Q: The target is a bacterial cupin domain-containing protein: MGATADWTVSFELSGEARRAALERADAVLRSWGLVMPPGEPLVLHFGLGEFERIGEIEYWIVNDTDNRYCGKFLFLFDGQRCPSHCHGAKDETFFIVRGNVAMTVDGEERLLRPGDVLKMPPGRVHTFAAVGGPALVLEVSLPSVQGDNFFDDRRIGAEGVI

The starting minibinder is: KSKERLRRQMAARRALEYLEKSEDPEEFAEELQKNFNITPEEAEELVEIYKAYKATDDFREKRALSQAFLKLYFKLGLKAKDE

Here is the predicted structure of the unmutated complex.
């Protein structure tokens, strides 16, 4: 197996920037008395290089494609946004664990607070941001699979597809 | 806007169906050349990505390879042969 012409694509912070972001998030999580799953988190800037504005940290509990379920925590610094997208197959439900989230679904914004639950069926376009402080969201869903994320910003991934 | 998004979804789904459904590299190459107007050299590039994709269970590696596949697929302008 030889390398293709640089087929790797960075969607995540690396090096010192990654370490610093994780340290900051850990401090917040500890202040909430929370412990995250032990695997390596995804520290996403979606290929845009603007992590503080457009980004999130994902702590994955499980992604079981054989038994068809996925669970992950999504952490957002104050004002940080997960960019607008939908899924082709993944049905997901968000549960707000900490902080407040301004969730926009098909252009309509609503404020979600700790304890709120919101189902997000396939095809439903959404974006969300932490407001008034950092936030933590639990996502339970069907499996996360390649090519199932369709972002409105065509610069993300392959023509908006990850 | 919604029509453009739907077109992208269909194109990506079609591309990834070839990546996921094929059982081995030879079958994959045959399906590509049977269904698309591409050269054997272009098919060979996609086959190399396919081989790497099937060889790993690591999420980050699969993401990188699926991205490489989709980008090359779209760059080559692959179109189904008309019948």
């Amino acid at each position: 197996m030889g390398a293709t012409a640089d087929w790797t694509v960075s969607f995540e912070l690396s090096g010192e920037a990654r370490r610093a972001a994780l340290e900051r998030a850990d401090a917040v999580l500890r202040s909430w008395g929370l412990v995250m799953p032990p695997g390596e988190p995804l520290v996403l800037h979606f290929g845009l290089g603007e992590f503080e504005r457009i980004g999130e940290i994902e702590y994955w509990i499980v992604n079981d494609t054989d038994n068809r379920y996925c669970g992950k925590f999504l952490f957002l610094f104050d004002g940080q946004r997960c960019p607008s997208h939908c899924h082709g197959a993944k049905d997901e439900t968000f549960f707000i664990v900490r902080g407040n989230v301004a969730m926009t679904v098909d252009g309509e914004e609503r404020l979600l607070r700790p304890g709120d639950v919101l189902k997000m069926p396939p095809g439903r376009v959404h974006t969300f941001a932490a407001v008034g402080g950092p936030a933590l969201v639990l996502e339970v869903s069907l499996p996360s699979v390649q090519g199932d994320n369709f972002f409105d910003d065509r610069r993300i991934g392959a023509e908006g597809v990850i | 806007k919604s029509k453009e998004r739907l077109r992208r979804q269909m194109a990506a789904r079609r591309a990834l169906e070839y990546l996921e459904k094929s059982e081995d590299p030879e079958e994959f190459a045959e399906e590509l050349q049977k269904n698309f107007n591409i050269t054997p050299e272009e098919a060979e590039e996609l086959v190399e990505i396919y081989k790497a994709y099937k060889a790993t269970d690591d999420f980050r590696e699969k993401r990188a390879l699926s991205q490489a596949f989709l980008k090359l697929y779209f760059k080559l302008g692959l179109k189904a042969k008309d019948e």

A: Every structure and every effect on binding here is computed, not measured.

Q: How would you classify arginine 63 to glutamine with phenylalanine 74 to asparagine? Arg63 salt-bridges target Glu12, and Phe74 rests against target Ala158 and Glu159.

A: Neutral in predicted affinity, so the start remains the working design. Gln63 loses the bridge but still meets target Phe11, while Asn74 makes little contact. New contacts elsewhere may compensate.

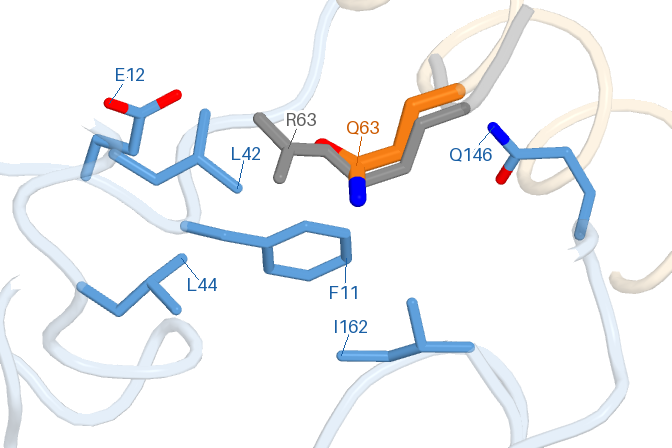
Arginine 63 to glutamine near target Phe11 and Glu12, with the old side chain gray, the new one orange and target residues blue. Only one of the repeated predictions is pictured each time, with dashes for its possible hydrogen bonds; the text goes by what most predictions agree on, which may be fewer bonds.

Q: Do glutamate 48 to isoleucine and leucine 70 to lysine make a better binder? Glu48 grazes target Gly2; Leu70 lies against target Ala158 and Val161.

A: No, a far worse one in the prediction, with no reliable placement on the target. A charge beside those nonpolar residues may be costly, though either swap could be responsible.

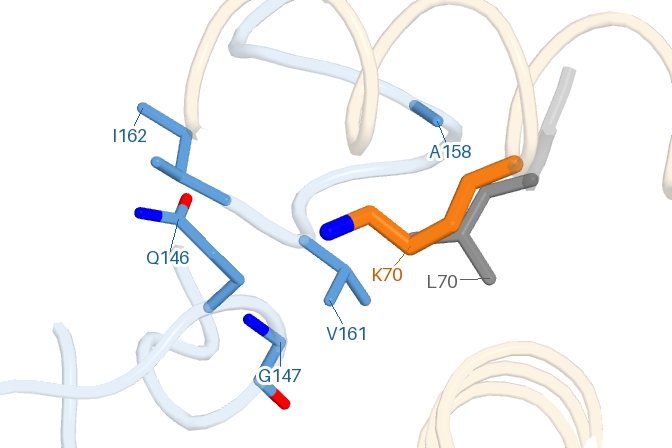
Leucine 70 to lysine near target Ala158 and Val161.

Q: Is glutamate 4 to arginine with leucine 65 to isoleucine a gain-of-binding variant? Glu4 salt-bridges target Arg154, and Leu65 touches target Trp7.

A: Yes, the predicted gain is large, and this becomes the working design. Ile65 still touches Trp7, while Arg4 has no stable partner. Binder Lys1 now engages target Phe150 and Asp152, and binder Arg5 bonds to target Phe151's backbone. Helix 1 may sit better, but neither swap can be credited alone.

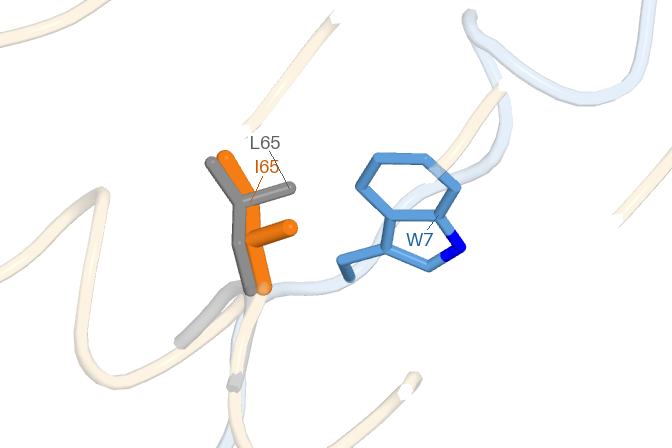
Leucine 65 to isoleucine beside target Trp7.

Q: Do glutamine 9 to methionine and lysine 71 to leucine leave binding intact? Gln9 touches target Phe150 and Val161 and hydrogen-bonds to target Glu159's backbone; Lys71 meets target Ala158.

A: No, modelled binding is severely impaired. Leu71 retains its contact, but Met9 keeps only Phe150. Methionine's side chain cannot donate that hydrogen bond, which may contribute.

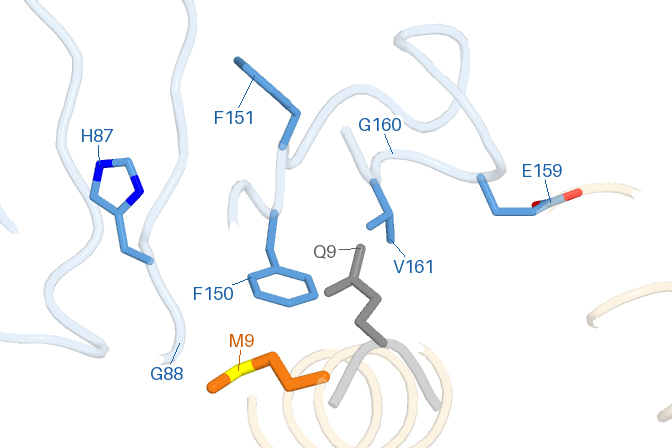
Glutamine 9 to methionine near target Phe150 and Glu159.

Q: Do lysine 62 to threonine and alanine 64 to serine increase affinity? Lys62 brushes target Gln146, and Ala64 skims target Trp7 through Val9.

A: No, computed affinity falls. Thr62 gains a hydrogen bond to Gln146, but contacts lost by binder Lys1 and Arg13 may outweigh it.

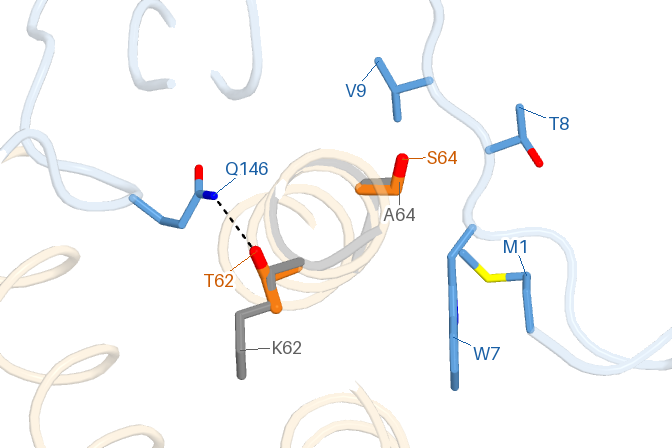
Lysine 62 to threonine and alanine 64 to serine near target Trp7, Val9 and Gln146.

Q: How would you classify arginine 60 to phenylalanine with phenylalanine 74 to methionine? Arg60 bonds to target Glu12 and Pro41; Phe74 covers target Ala158, Glu159 and Val161.

A: Affinity-reducing, by prediction. Phe60 finds target Leu42 and Trp60, while Met74 loses Val161. The new packing may not repay the lost salt bridge and other contacts.

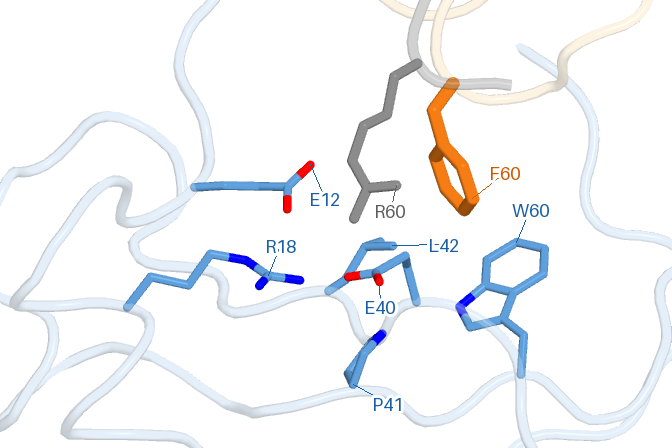
Arginine 60 to phenylalanine near target Glu12, Leu42 and Trp60.

Q: Do glutamate 44 to arginine and arginine 63 to glutamine improve the binder? Glu44 has no regular target partner; Arg63 pairs with target Glu12.

A: No, predicted binding is about the same, and neither swap is kept. Gln63 preserves packing against target Phe11, Gln146 and Ile162, again suggesting that this salt bridge is dispensable.

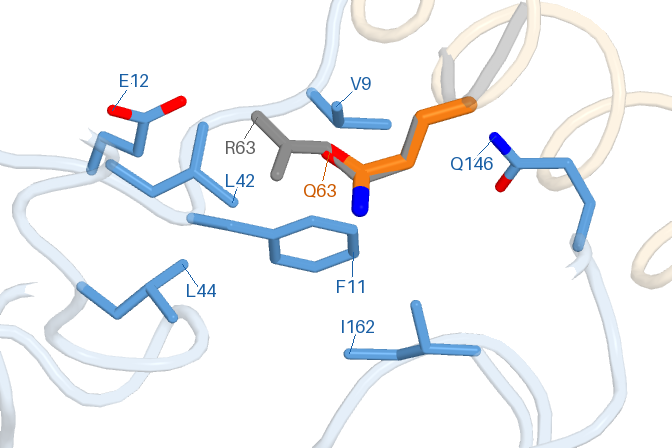
Arginine 63 to glutamine among target Phe11, Glu12, Gln146 and Ile162.

Q: Does arginine 60 to tyrosine with alanine 68 to tryptophan gain binding? Arg60 salt-bridges target Glu12, and Ala68 touches target Trp7.

A: No, the modelled effect is neutral, so the working design stands. Tyr60 lies against Glu12, and Trp68 reaches target Thr4 as well as Trp7. Added packing may offset the lost bridge.

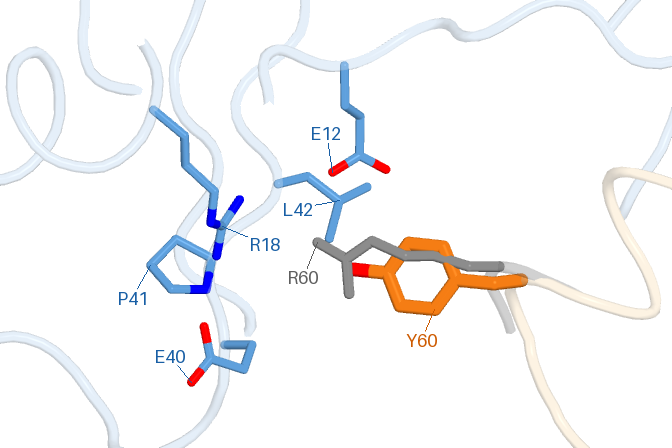
Arginine 60 to tyrosine near target Glu12 and Arg18.

Q: Does binding survive leucine 70 to tyrosine and lysine 71 to tyrosine? The old residues touch target Val161 and Ala158, respectively.

A: No, predicted binding drops sharply, and no dependable bound arrangement emerges. Neighboring aromatic rings may crowd this target loop.

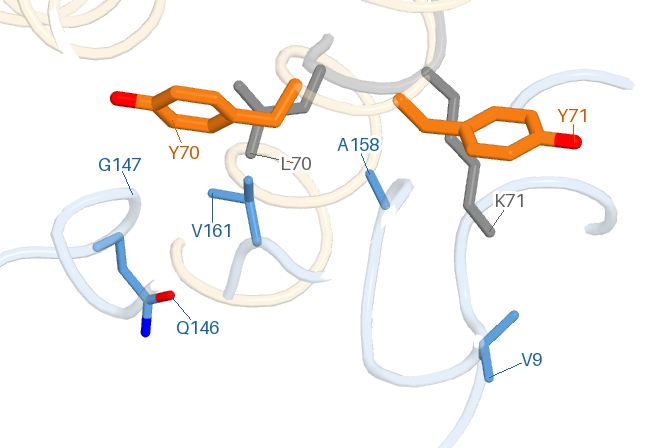
Leucine 70 to tyrosine and lysine 71 to tyrosine near target Ala158 and Val161.

Q: Are methionine 10 to serine and glutamine 67 to tryptophan a gain-of-affinity pair? Met10 touches target Gly88 and Phe150; Gln67 hydrogen-bonds to the target backbone at Ala158 and Val161.

A: No, expected affinity is much lower, and the binder's position becomes uncertain. Serine offers less packing, and bulky tryptophan probably cannot reproduce glutamine's bonds.

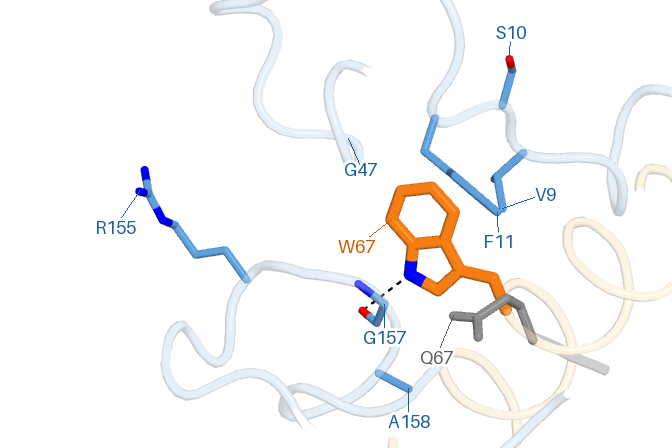
Glutamine 67 to tryptophan near target Phe11, Gly157 and Ala158.

Q: Is alanine 52 to glutamate with serine 66 to threonine enhancing, reducing or neutral? Ala52 meets target Trp7, and Ser66 meets target Gln146.

A: Strongly reducing for computed affinity. Thr66 keeps its contact, but Glu52 loses Trp7. A carboxylate may suit that ring poorly, although threonine's extra methyl could also matter.

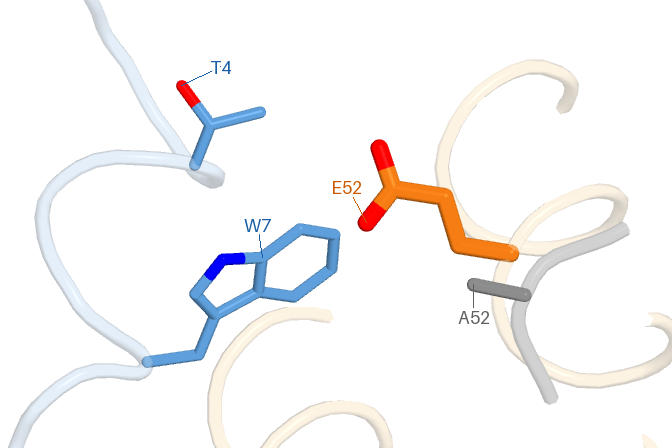
Alanine 52 to glutamate near target Thr4 and Trp7.

Q: Do glutamate 48 to arginine and isoleucine 65 to phenylalanine make a better binder? Glu48 lightly brushes target Gly2 and Trp7; Ile65 sits against Trp7.

A: No, it is predicted to be worse. Arg48 finds no lasting partner. Phe65 still meets Trp7, but binder Ala52 no longer does, so the larger ring may disturb nearby packing.

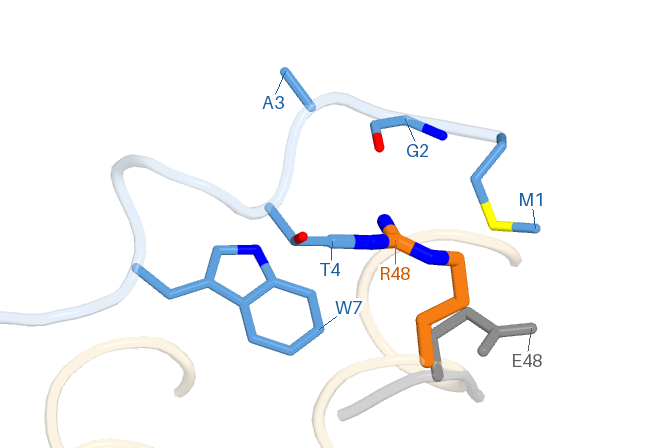
Glutamate 48 to arginine near target Gly2 and Trp7.

Q: Should arginine 13 to isoleucine with serine 66 to histidine count as a gain? Arg13 salt-bridges target Asp148 and touches target Gly147 and Phe150; Ser66 meets target Gln146.

A: No, modelled binding suffers a large loss. His66 stays against Gln146, but Ile13 disengages, plausibly because it lacks arginine's reach and polar tip.

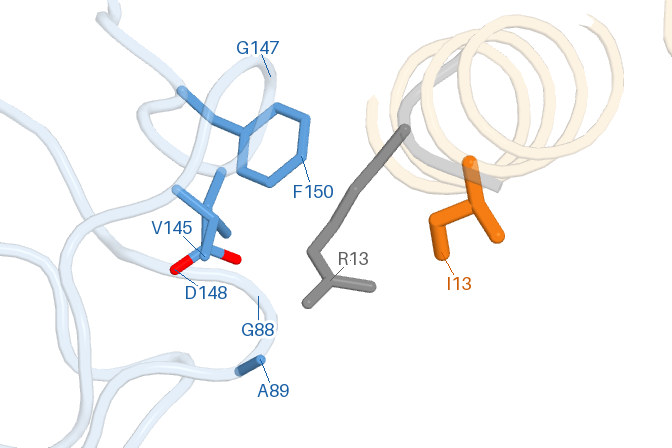
Arginine 13 to isoleucine near target Gly147, Asp148 and Phe150.

Q: Do glutamine 67 to methionine and phenylalanine 74 to isoleucine preserve binding? Gln67 bonds to the backbone of target Ala158 and Val161, both of which Phe74 also touches.

A: No, predicted binding is greatly weakened. Met67 packs in the same area without those bonds, and Ile74 keeps only target Glu159. Nonpolar contact seems a poor substitute for glutamine's amide, though both swaps may contribute.

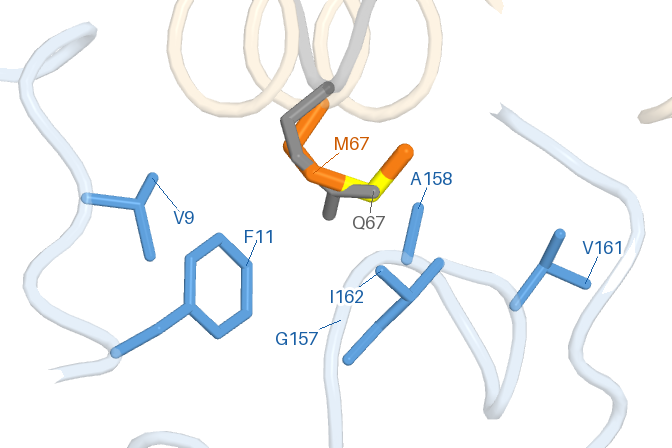
Glutamine 67 to methionine near target Phe11, Ala158 and Val161.

Q: Do methionine 10 to isoleucine and phenylalanine 59 to leucine raise affinity? Met10 contacts target Gly88 and Phe150; Phe59 leans on target Trp60.

A: No, computed affinity falls steeply. Neither replacement holds a consistent target contact. Both remain hydrophobic, so reach and shape probably matter.

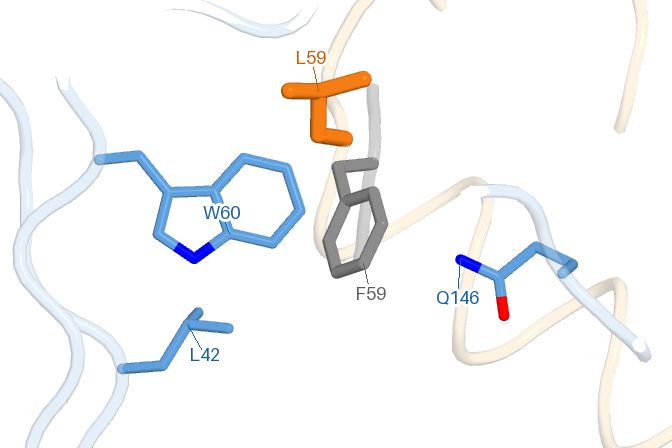
Phenylalanine 59 to leucine near target Leu42 and Trp60.

Q: How would you classify glutamine 9 to asparagine with asparagine 37 to isoleucine? Gln9 contacts target Phe150, Glu159 and Val161; Asn37, in a binder loop, has no persistent target contact.

A: Affinity-enhancing in the prediction, making this the working design. Asn9 keeps Phe150 and Val161 without the Glu159 hydrogen bond, so that bond appears optional. Ile37 remains unengaged. Binder Arg13 shifts toward target Val145 and Gln146, while binder Lys1 loses its bonds. The shorter amide may let helix 1 settle differently, but the contacts don't clearly explain the gain.

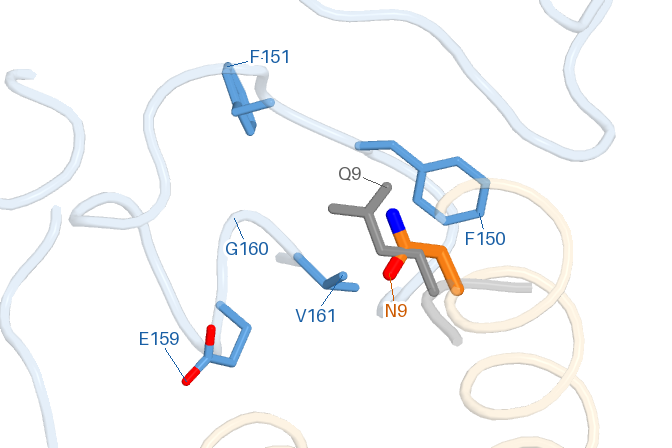
Glutamine 9 to asparagine near target Phe150, Glu159 and Val161.

Q: Do asparagine 9 to arginine and isoleucine 65 to leucine improve on that? Asn9 touches target Phe150 and Val161; Ile65 now lacks a firm target contact.

A: No, modelled binding is worse. Arg9 adds bonds to the target backbone at Phe151 and Glu159, and Leu65 grazes target Trp7. Binder Arg5 loses its bonds to those same backbone sites, suggesting the arginines compete.

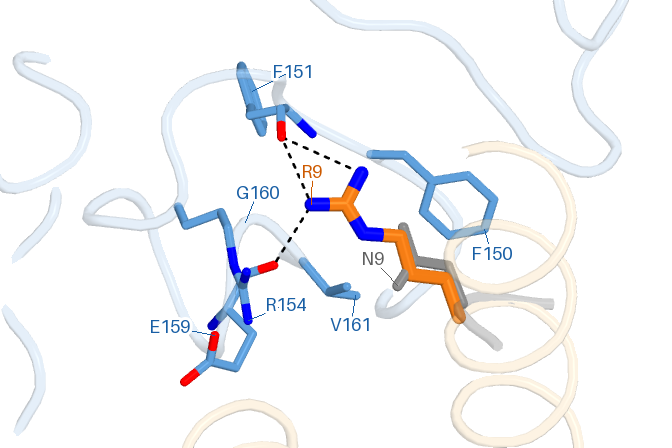
Asparagine 9 to arginine near target Phe150, Phe151 and Glu159.

Q: Is arginine 8 to glutamate with leucine 70 to glutamine a gain-of-binding variant? Arg8 sits near the likewise positive target Arg154; Leu70 only skims target Gly147, Ala158 and Val161.

A: No, the predicted loss is large. Glu8 forms no stable salt bridge, and Gln70 remains peripheral. These contacts leave the drop unexplained.

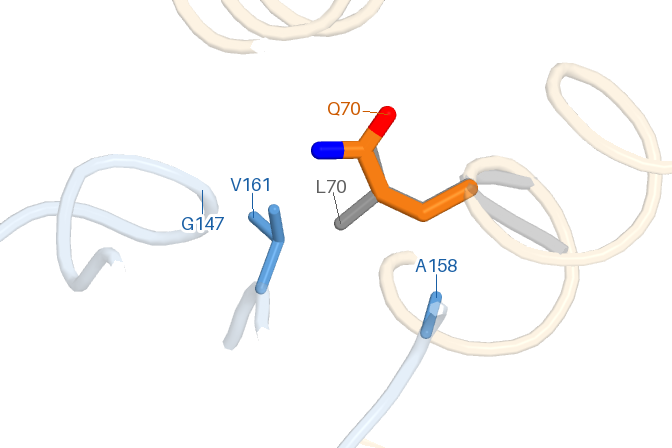
Leucine 70 to glutamine near target Gly147, Ala158 and Val161.

Q: Which design comes out best?

A: The one combining glutamate 4 to arginine, leucine 65 to isoleucine, glutamine 9 to asparagine and asparagine 37 to isoleucine. Its interface is confidently modelled, and its predicted binding is far better than the start's.

Its sequence is: KSKRRLRRNMAARRALEYLEKSEDPEEFAEELQKNFIITPEEAEELVEIYKAYKATDDFREKRAISQAFLKLYFKLGLKAKDE

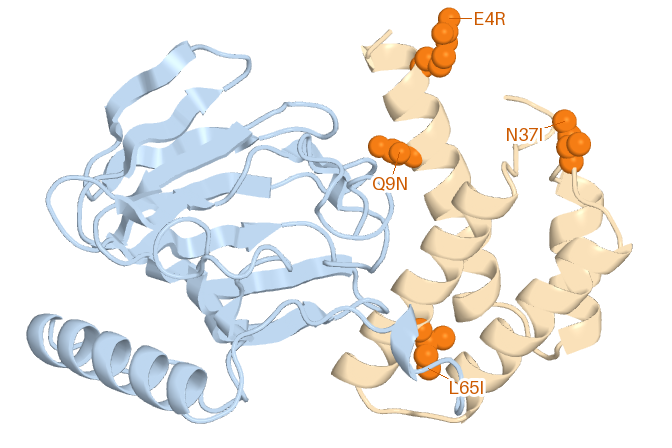
The whole final complex, with the target pale blue, the binder pale orange and side chains that differ from the start as orange spheres.

Q: What does this target want from a binder?

A: The predictions favor an interface carried by binder helices 1 and 4, though paired swaps make individual preferences tentative. On helix 1, they favor Arg5 bonding to the target backbone, a compact amide at 9 and methionine at 10 against target Phe150, and long, polar Arg13 reaching the loop around target Gln146.

On helix 4, they favor aromatic Phe59 against target Trp60, with Gln67 hydrogen-bonding to target Ala158 and Val161 and Phe74 packing beside them. Binder position 63 accepts arginine or glutamine. Near target Trp7, they favor small Ala52 and aliphatic Ile65 on the binder.

They discourage trading Gln67 or Arg13 for hydrophobic residues, shrinking Met10 or Phe59, and putting charged, polar or bulky side chains at binder position 70. An added hydrogen bond is no assurance of a predicted gain when it displaces a neighbor's contacts.